Reading the interface of a minibinder

The target is the oxidoreductase molybdopterin-binding domain-containing protein from Phyllobacteriaceae: MRHKLFALAITAVLAITGATAANAAFDNPNKITVQDASGKEIGTFSIAQLKAEFSQQTYNTRTPWTQKDGKIAYRGPLLTDVLAKSGLAETPAIKVIAYDNFVSEIRMDEIRSYMPILAVERQCTQDDRVHDRCEADQEFRPISMVEKGPIFIVWPYEKLPDTYVPARNAIWVFFPVVLRAEK

The starting design is a 93-residue helical minibinder: MTLKEKAEKQIAELIELLEKAEEMVENPGDYTNEELEKILDQMADTGDEIRETLLEMQEKGKTEQAYGLIVESHSLGLVYAVLRHEINKILAQ

Structure prediction before any mutation:
């Protein structure tokens, strides 16, 4: 029975249930490493560096997992800006590797066309204030792993072609830890 | 019941709902729109319960204990997103 559910997920998204047992998890989801095509480290950005070293964009948007018509404001640098600072503006694609060893390939043409962000913050809700996750006047807070953070690749859902969901759900990468150039 | 045990029970409930929803998508003529809307609400509500339980585990410093449950919940979330999409297509007919 569970295998049928994972088989259905394979037609739409493969990687979260894949060979995570065969690969060691990364030790720190609170930073993201940029690599060249050989896997050599070019640079690393902490959450604090992603906030301090780049212009921040706010996307009030849904995701494929947003229930009903709700939207959440996400904030972080443009993915294209982080790639450009790392010398990868001209790569045709990247592999994004998640904390659990999920791998997604994202083409540079779709990054340029739709301008996703490496979200590092999300909007505070009233529920957050009730549960002391936000102060009364706080607008944004960190993204927990339960919420797909601490870094979460967020696309402007409402601007994407209708063919993207569910077929390309894998580009909303949860807890990404590596951006690796493709040749 | 510990938070871990609570989350495990909630995850088991979501799996049962996802299996039912998959069956509904495979046999759409066997179910009313009301039944399809109900399964959507049940999956969403159970998903919210899991999220809240896992967030409480993280707030109490139990993130490493919760790691496997967080990863499993996200895998189930991907299945949910596909099934919700397919059910919404059926309801739009």
């Amino acid at each position: 029975m569970r295998h049928k559910l994972f088989a259905l997920a394979i037609t739409a998204v493969l990687a979260i249930t894949g060979a995570t047992a065969a690969n060691a998890a990364f030790d720190n989801p609170n930073k993201i490493t940029v690599q060249d095509a050989s896997g050599k480290e070019i640079g690393t950005f902490s959450i604090a560096q992603l906030k301090a070293e780049f212009s921040q964009q706010t996307y009030n948007t849904r995701t494929p997992w947003t229930q009903k018509d709700g939207k959440i404001a996400y904030r972080g640098p443009l993915l294209t800006d982080v790639l450009a600072k790392s010398g990868l503006a001209e790569t045709p694609a990247i592999k994004v590797i998640a904390y659990d060893n999920f791998v997604s390939e994202i083409r540079m043409d779709e990054i340029r066309s739709y301008m996703p962000i490496l979200a590092v913050e999300r909007q505070c809700t009233q529920d957050d204030r009730v549960h002391d996750r936000c102060e009364a006047d706080q607008e944004f807070r960190p993204i927990s792993m339960v919420e797909k953070g601490p870094i979460f690749i967020v696309w402007p859902y409402e601007k994407l072609p209708d063919t993207y969901v569910p077929a390309r759900n894998a580009i909303w990468v949860f807890f990404p830890v590596v951006l690796r150039a493709e040749k | 019941m510990t938070l871990k045990e609570k989350a495990e029970k909630q995850i088991a409930e979501l799996i049962e709902l996802l299996e039912k929803a998959e069956e509904m998508v495979e046999n759409p003529g066997d179910y009313t729109n009301e039944e399809l809307e109900k399964i959507l609400d049940q999956m969403a509500d159970t998903g919210d319960e899991i999220r809240e339980t896992l967030l409480e585990m993280q707030e109490k410093g139990k993130t490493e204990q919760a790691y496997g449950l967080i990863v499993e919940s996200h895998s189930l979330g991907l299945v949910y997103a596909v099934l919700r999409h397919e059910i919404n297509k059926i309801l739009a007919q």

The site on the target is mostly loops. It offers aromatic rings (Trp65, Tyr99, Phe174, Phe175), other nonpolar side chains (Met145, Val146) and charges of both signs (Asp100, Arg133, Glu147, Lys148). Every structure here, and every judgment that binding rises, falls or holds, comes from computation rather than measurement. Each candidate mutates the binder and is compared with the best design so far, initially the starting design, which has no reliable predicted placement on the target.

1. Problem: What's the binding verdict on p.Glu19Met/p.Val82Trp? Solution: Indifferent, with no real change predicted. The binder trades an acid for methionine on helix 1 and gains a large ring on helix 3. The added nonpolar surface yields no dependable pose, and the starting design stays.

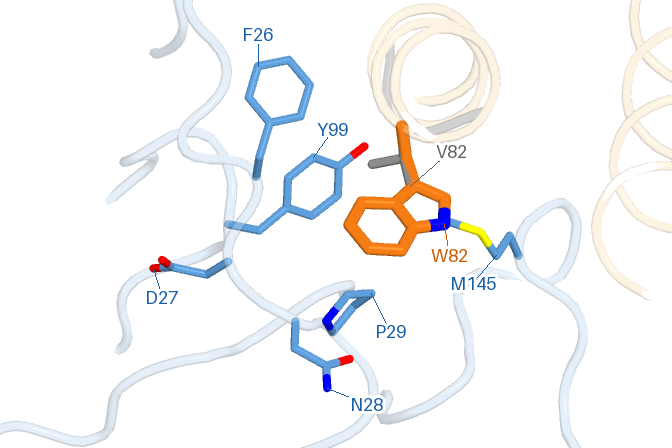
The p.Val82Trp mutation, with the old binder laid onto the new pose, the old side chain gray, the new one orange, and target residues including Phe26, Tyr99 and Met145 blue. Here and below, any dashes link polar atoms that lie close in one sampled model; the description keeps to bonds found in a majority of the models.

2. Problem: Does p.Leu18Phe/p.Glu19Met/p.Leu78Tyr strengthen how the binder holds onto the target? Solution: No, predicted binding gets weaker. Two binder leucines, on helices 1 and 3, become aromatic alongside the same methionine. With the placement still uncertain, no contact explains the decline.

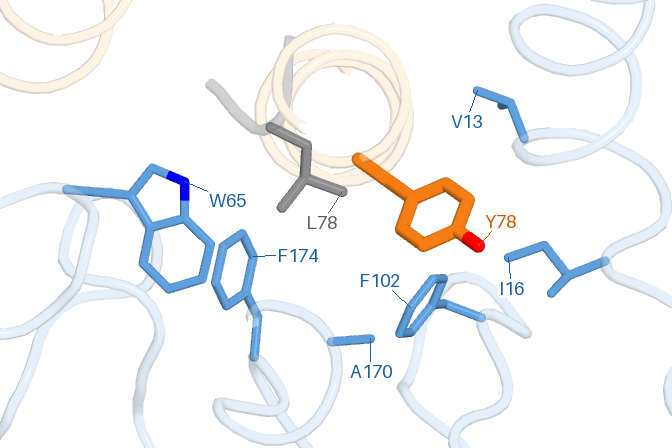
The p.Leu78Tyr mutation with target Trp65, Phe102 and Phe174.

3. Problem: Would you expect p.Leu18Met/p.Arg84Lys to loosen this binder's hold? Solution: Yes, the modelled hold loosens. Both mutations are conservative, keeping a nonpolar side chain on helix 1 and a positive charge on helix 3. There is no trustworthy pose to show which matters.

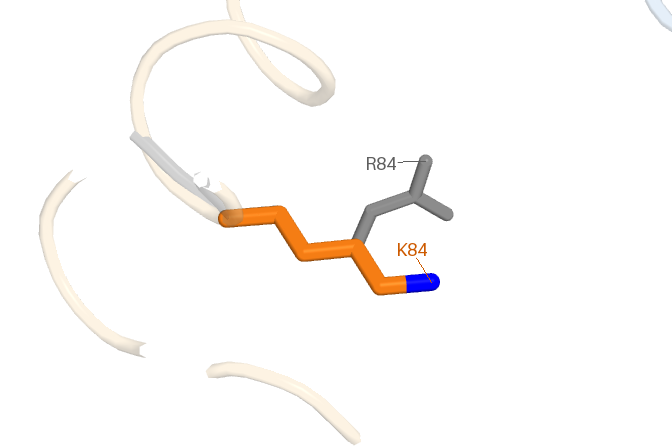
The p.Arg84Lys mutation, with the old binder laid onto the new pose and no target residue near enough to draw.

4. Problem: Does p.Ile15Val/p.Glu19Asp/p.Leu54Arg cost us anything in binding? Solution: No cost; predicted binding holds about level. This candidate can be placed, but its Val15 and Asp19 on helix 1 make no lasting contact, and its Arg54 on helix 2 only grazes target Phe102 and Val103. Such thin contact may be why nothing is gained. The starting design stays.

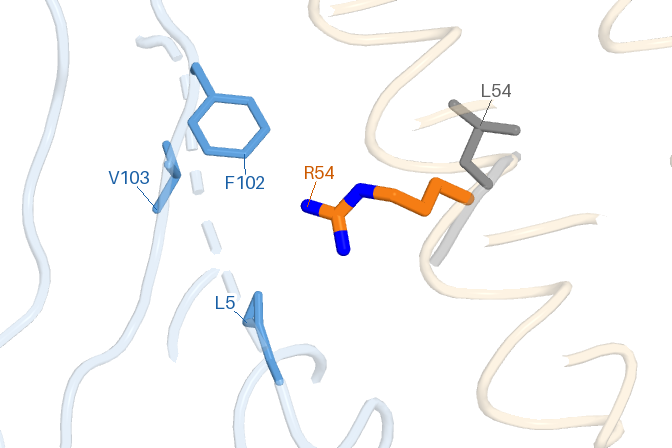
The p.Leu54Arg mutation with target Leu5, Phe102 and Val103, the old binder laid onto the new pose.

5. Problem: What's the verdict on p.Tyr67Ile/p.Arg84Phe? Solution: Unfavorable, with weaker binding predicted. Binder helix 3 exchanges two side chains capable of hydrogen bonding for purely nonpolar ones. Neither version docks convincingly, so the cause remains open.

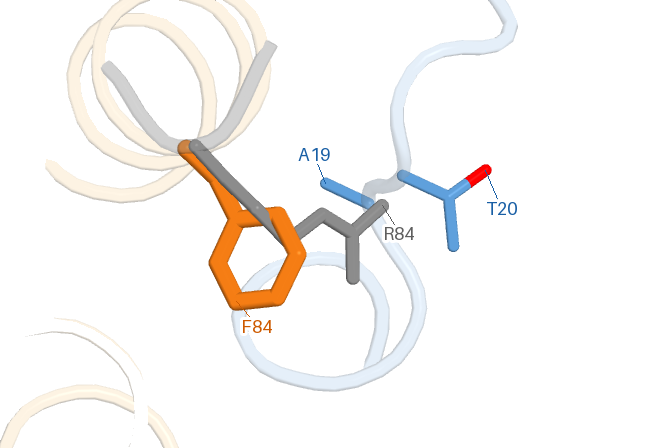
The p.Arg84Phe mutation with target Ala19 and Thr20, the old binder laid onto the new pose.

6. Problem: Does p.Glu22Tyr/p.Ser75Leu/p.Leu83Tyr strengthen the hold? Solution: No, computed binding stays roughly where it was. The binder gains bulk at one position on helix 1 and two on helix 3, yet finds no definite seat on the target. None of these mutations is kept.

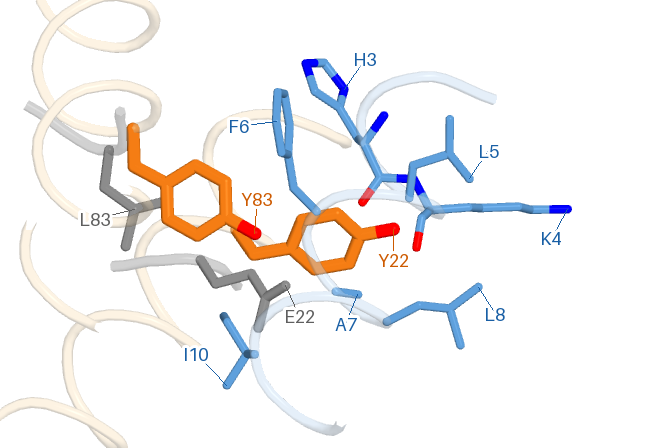
The p.Glu22Tyr/p.Leu83Tyr mutations with target residues His3 through Leu8 and Ile10.

7. Problem: Would you expect p.Glu22Arg/p.Leu54Lys/p.Gln58Asp to loosen the hold? Solution: Yes, it is predicted to loosen. A charge reverses on binder helix 1, and two neutral residues on helix 2 become charged. The pose is too uncertain to tie the loss to any particular charge.

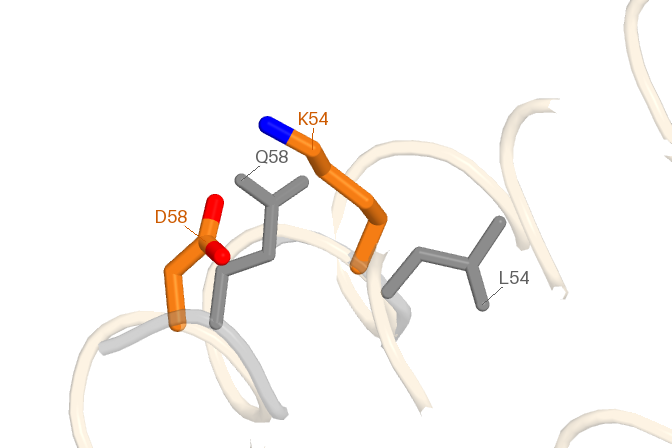
The p.Leu54Lys/p.Gln58Asp mutations, with the old binder laid onto the new pose and no target residue within drawing range.

8. Problem: Does p.Glu22Gln/p.Ser75Glu/p.Gly77Asp cost us anything in binding? Solution: No, it brings a large predicted gain and becomes the best design so far. The binder now has a defined pose. Its Gln22 on helix 1 rests against target Phe6, and its Glu75 on helix 3 against target Thr17. Binder Asp77 forms a salt bridge with target Lys148, lies against target Trp65 and hydrogen-bonds to that tryptophan through its own backbone. Glycine has no side chain to pair with lysine, so the new carboxylate plausibly anchors helix 3, though the three mutations arrive together and share the credit. All are carried forward.

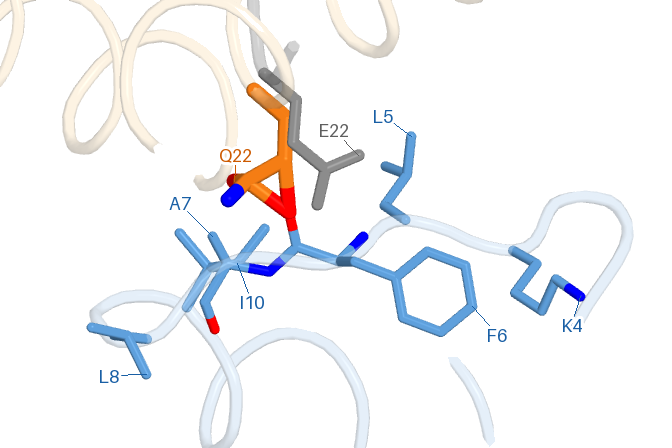
The p.Glu22Gln mutation with target Leu5, Phe6 and Leu8.

9. Problem: What's the binding verdict on p.Gln22Trp/p.Asp48Tyr/p.Ile70Met? Solution: Unfavorable, with much weaker binding predicted. Binder residue 22 moves from target Phe6 to Ala9, and residue 48, on helix 2, swaps a glancing contact with target Gln67 for a hydrogen bond to Asp127. Binder Ile70 sits against target Met145 and Val146, whereas methionine there reaches Val146, Phe174 and Phe175. The pose shifts, and binder Gln58 and His74 lose their hydrogen bonds to the backbone of target Val146 and Met145, respectively. The new contacts apparently cannot compensate.

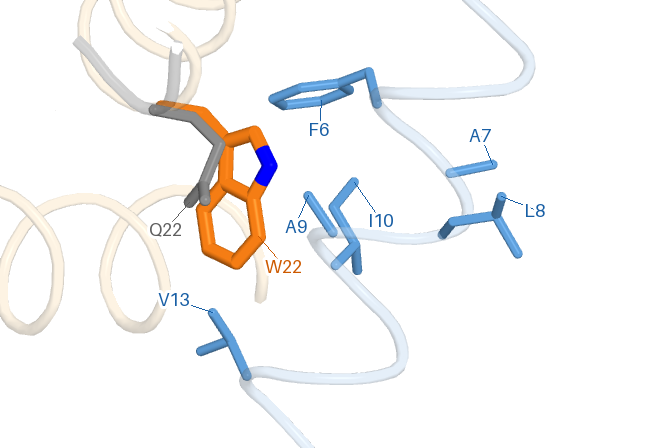
The p.Gln22Trp mutation with target Phe6, Ala9 and Val13.

10. Problem: Does p.Gln58Met/p.Leu78Lys strengthen the binder's hold? Solution: No, modelled binding gets weaker. Binder Gln58 touches target Val146 and hydrogen-bonds to its backbone; methionine lacks the amide and keeps no stable contact. Binder Leu78 lies against target Trp65 and Phe174, while lysine, in a different pose, meets Phe102, Phe174 and Phe175. Either the lost bond or the cost of stripping water from a charge among rings could be responsible.

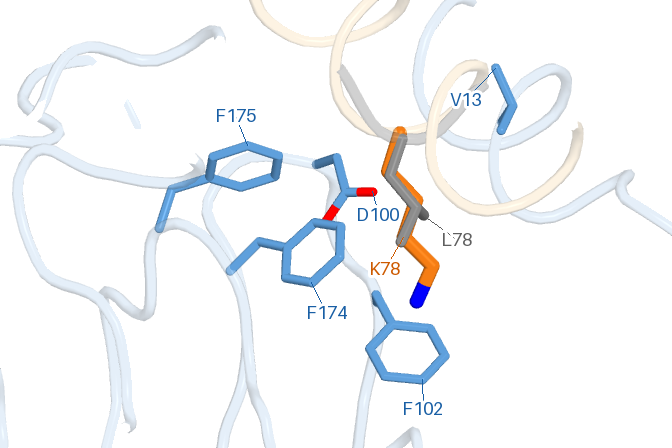
The p.Leu78Lys mutation with target Phe102, Phe174 and Phe175, the old binder laid onto the new pose.

11. Problem: Would you expect p.Ile15Gln/p.His74Arg to loosen the hold? Solution: Yes, the predicted hold loosens sharply. Binder residue 15 goes from no regular contact to brushing target Arg2. Binder His74, on helix 3, hydrogen-bonds to the backbone of target Met145 and Val146 while nestling against Lys148, Phe174 and Phe175. Arginine keeps both phenylalanines and adds target Phe102 and a salt bridge with Asp100, but gives up those backbone bonds. Binder Gln58 also releases target Val146, and binder Tyr67 leaves target Tyr99. The compact histidine ring probably fits this loop in a way the long arginine cannot.

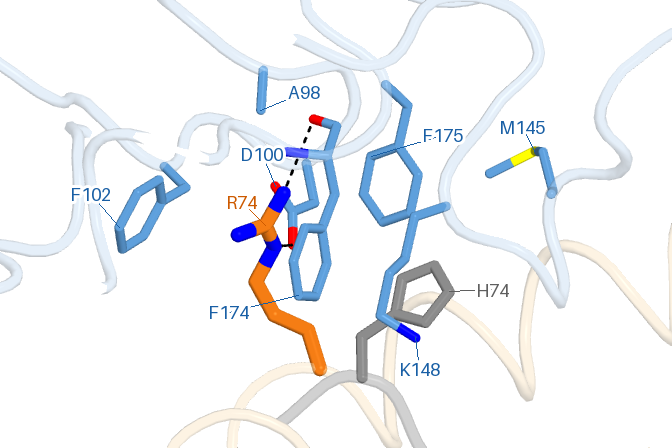
The p.His74Arg mutation with target Asp100, Met145, Lys148, Phe174 and Phe175.

12. Problem: Does p.His74Phe/p.Glu75Trp cost us anything? Solution: Yes, a great deal of predicted binding is lost. Binder Phe74 meets target Asp100, Phe102, Phe174 and Phe175, but its ring has no nitrogen for hydrogen bonding. Binder residue 75 moves from target Thr17 to Val13. As the pose shifts, binder Ala44 leaves target Gln67 and binder Gln58 leaves target Val146. Both replacements of His74 forfeit its backbone bonds, which suggests these matter, although neither is tested alone.

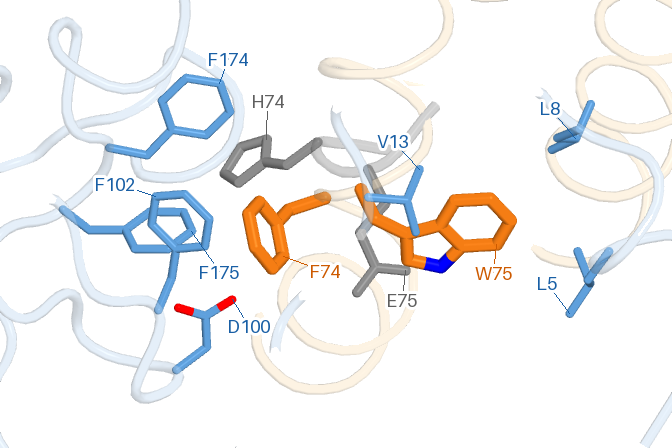
The p.His74Phe/p.Glu75Trp mutations with target Val13, Asp100, Phe102, Phe174 and Phe175.

13. Problem: What's the verdict on p.Gln22Val/p.Tyr67Asp/p.Val71Phe? Solution: Unfavorable, with weaker computed binding. Binder residue 22 exchanges target Phe6 for Ile10. On helix 3, binder Tyr67 covers target Ala24, Tyr99 and Met145, while the short, charged aspartate only skims the last two. Binder Phe71 makes fuller contact than valine, reaching target Tyr99, Asp100, Met145 and Phe175. Even so, a ring one turn along does not seem to make up for the losses, which include the bond from binder Gln58 to target Val146.

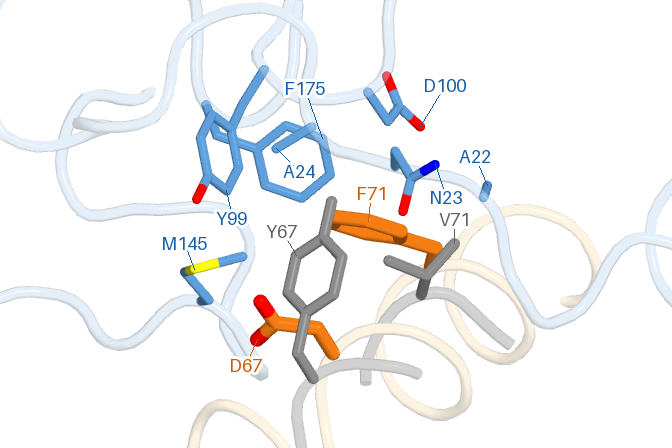
The p.Tyr67Asp/p.Val71Phe mutations with target Ala24, Tyr99, Asp100, Met145 and Phe175.

14. Problem: Does p.Gly68Met/p.Tyr80Leu/p.Val82Asn strengthen the hold? Solution: No, binding is expected to weaken. All three sit on binder helix 3. Met68 adds a contact with target Ala22, Leu80 loses the tyrosine's light touch on target Trp65 and Gln67, and residue 82 stays marginal near target Pro166. These modest local changes explain little, but the pose shifts and binder Gln58 again loses its bond to the target backbone.

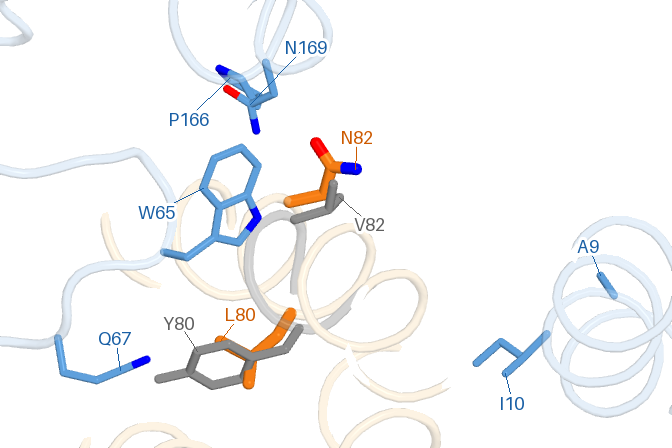
The p.Tyr80Leu/p.Val82Asn mutations with target Trp65, Gln67, Pro166 and Asn169.

15. Problem: Would you expect p.Asp48Ala/p.Gln58Glu to loosen the hold? Solution: No, the predicted hold tightens, and both mutations are carried forward in the new best design so far. Binder Ala48 gives up only a faint contact with target Gln67, and binder Glu75 leaves target Thr17. Binder Glu58 keeps glutamine's contacts with target Val146 and adds hydrogen bonds to target Ser144 and the Met145 backbone. A carboxylate has the same reach as the amide but accepts bonds on both oxygens, suiting a hydroxyl and neighboring backbone NH groups. That is the likelier source of the gain, though the alanine may contribute.

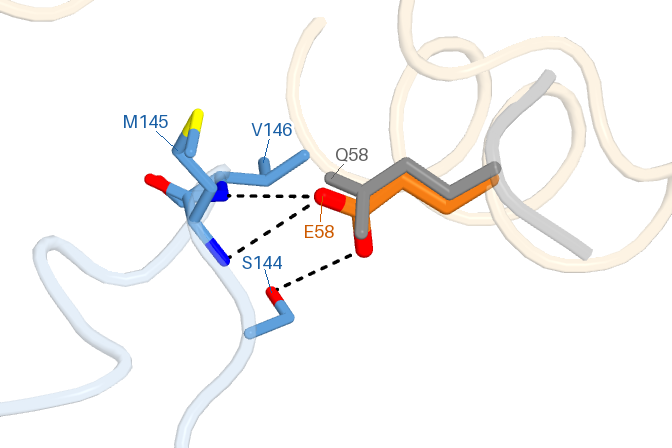
The p.Gln58Glu mutation with target Ser144, Met145 and Val146.

16. Problem: Does p.Ala44Leu/p.Leu55Phe/p.Glu58Arg cost us anything in binding? Solution: Yes, the predicted loss is large, and the binder can no longer be placed reliably. All three positions lie on helix 2. Beforehand, binder Ala44 fits against target Gln67, and binder Leu55 against target Arg133, Val146 and Glu147. Larger side chains may crowd those spots, and arginine at 58 cannot accept the hydrogen bonds that glutamate does.

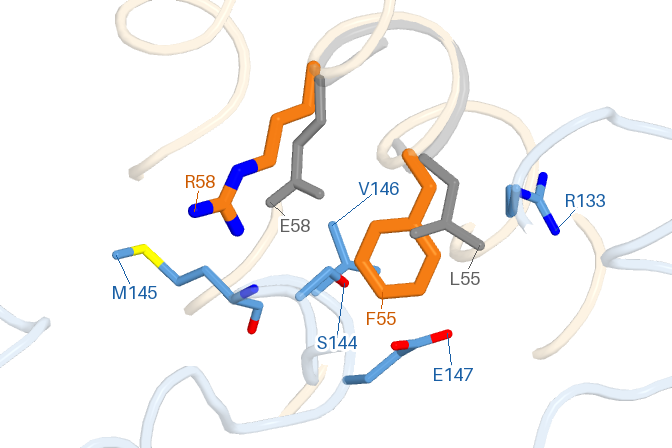
The p.Leu55Phe/p.Glu58Arg mutations with target Arg133 and Ser144 through Glu147, the candidate laid onto the earlier design's pose.

17. Problem: What's the binding verdict on p.Glu58Ser/p.Arg84Leu/p.Glu86Phe? Solution: Unfavorable, with weaker binding predicted. Binder Ser58, seemingly too short for glutamate's bonds, scarcely reaches target Val146. On helix 3, binder Arg84 hydrogen-bonds to the backbone of target Pro64 and Thr66, despite the like charge of target Arg62 nearby; leucine instead leans on target Trp65 and Gln67. Binder Phe86 meets target Pro166, where glutamate has no firm contact. The added packing appears not to repay the lost hydrogen bonds.

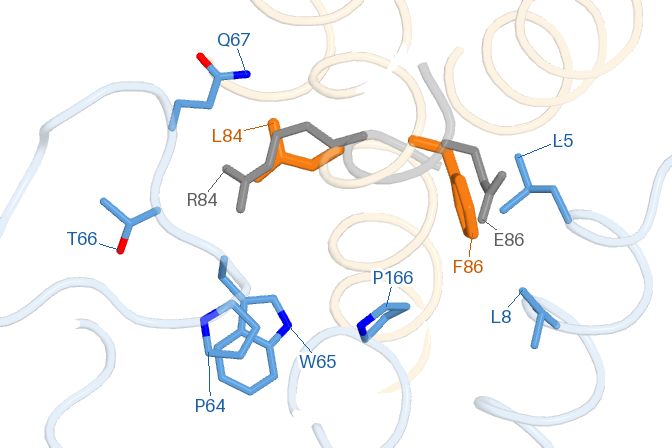
The p.Arg84Leu/p.Glu86Phe mutations with target Pro64, Trp65, Thr66, Gln67 and Pro166.

The best design overall is candidate 15, which carries p.Glu22Gln/p.Asp48Ala/p.Gln58Glu/p.Ser75Glu/p.Gly77Asp and is predicted to bind far better than the start, with a confidently modelled interface: MTLKEKAEKQIAELIELLEKAQEMVENPGDYTNEELEKILDQMADTGAEIRETLLEMEEKGKTEQAYGLIVESHELDLVYAVLRHEINKILAQ

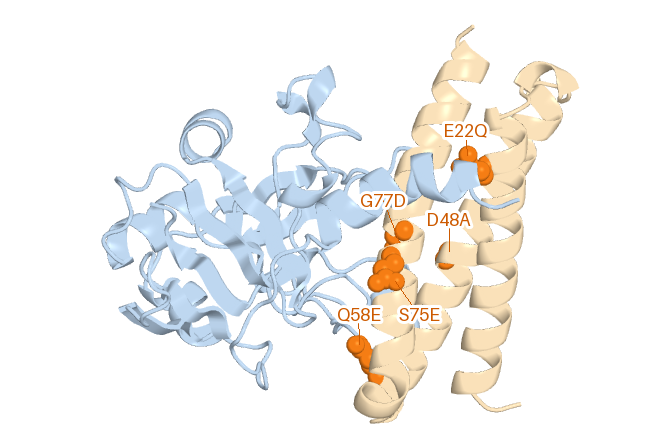
The whole final complex, with the target pale blue, the binder pale orange and the side chains that differ from the start as orange spheres.

What does this target want? The predictions favor a binder that grips the backbone of the target's Ser144 to Val146 loop, using a glutamate at binder position 58 and a histidine at 74. Binder Leu54, Leu55, Tyr67 and Ile70 supply nonpolar surface around target Met145 and Val146. Complementary charges border this patch: binder Asp77 pairs with target Lys148, binder Arg51 with target Glu147, and binder Glu52 and Glu59 with target Arg133.

Around target Trp65, the favored design packs binder Leu78, Tyr80 and Ala81, while its Arg84 donates hydrogen bonds to the adjoining target backbone. Because the mutations come in groups, lessons about single positions remain inferences. Still, the predictions argue against arginine or phenylalanine at binder position 74, a short, nonpolar or positive side chain at 58, a charge at 67 or 78, and extra bulk at 44 and 55. Above all, they disfavor gaining new contacts at the expense of hydrogen bonds to the target's backbone.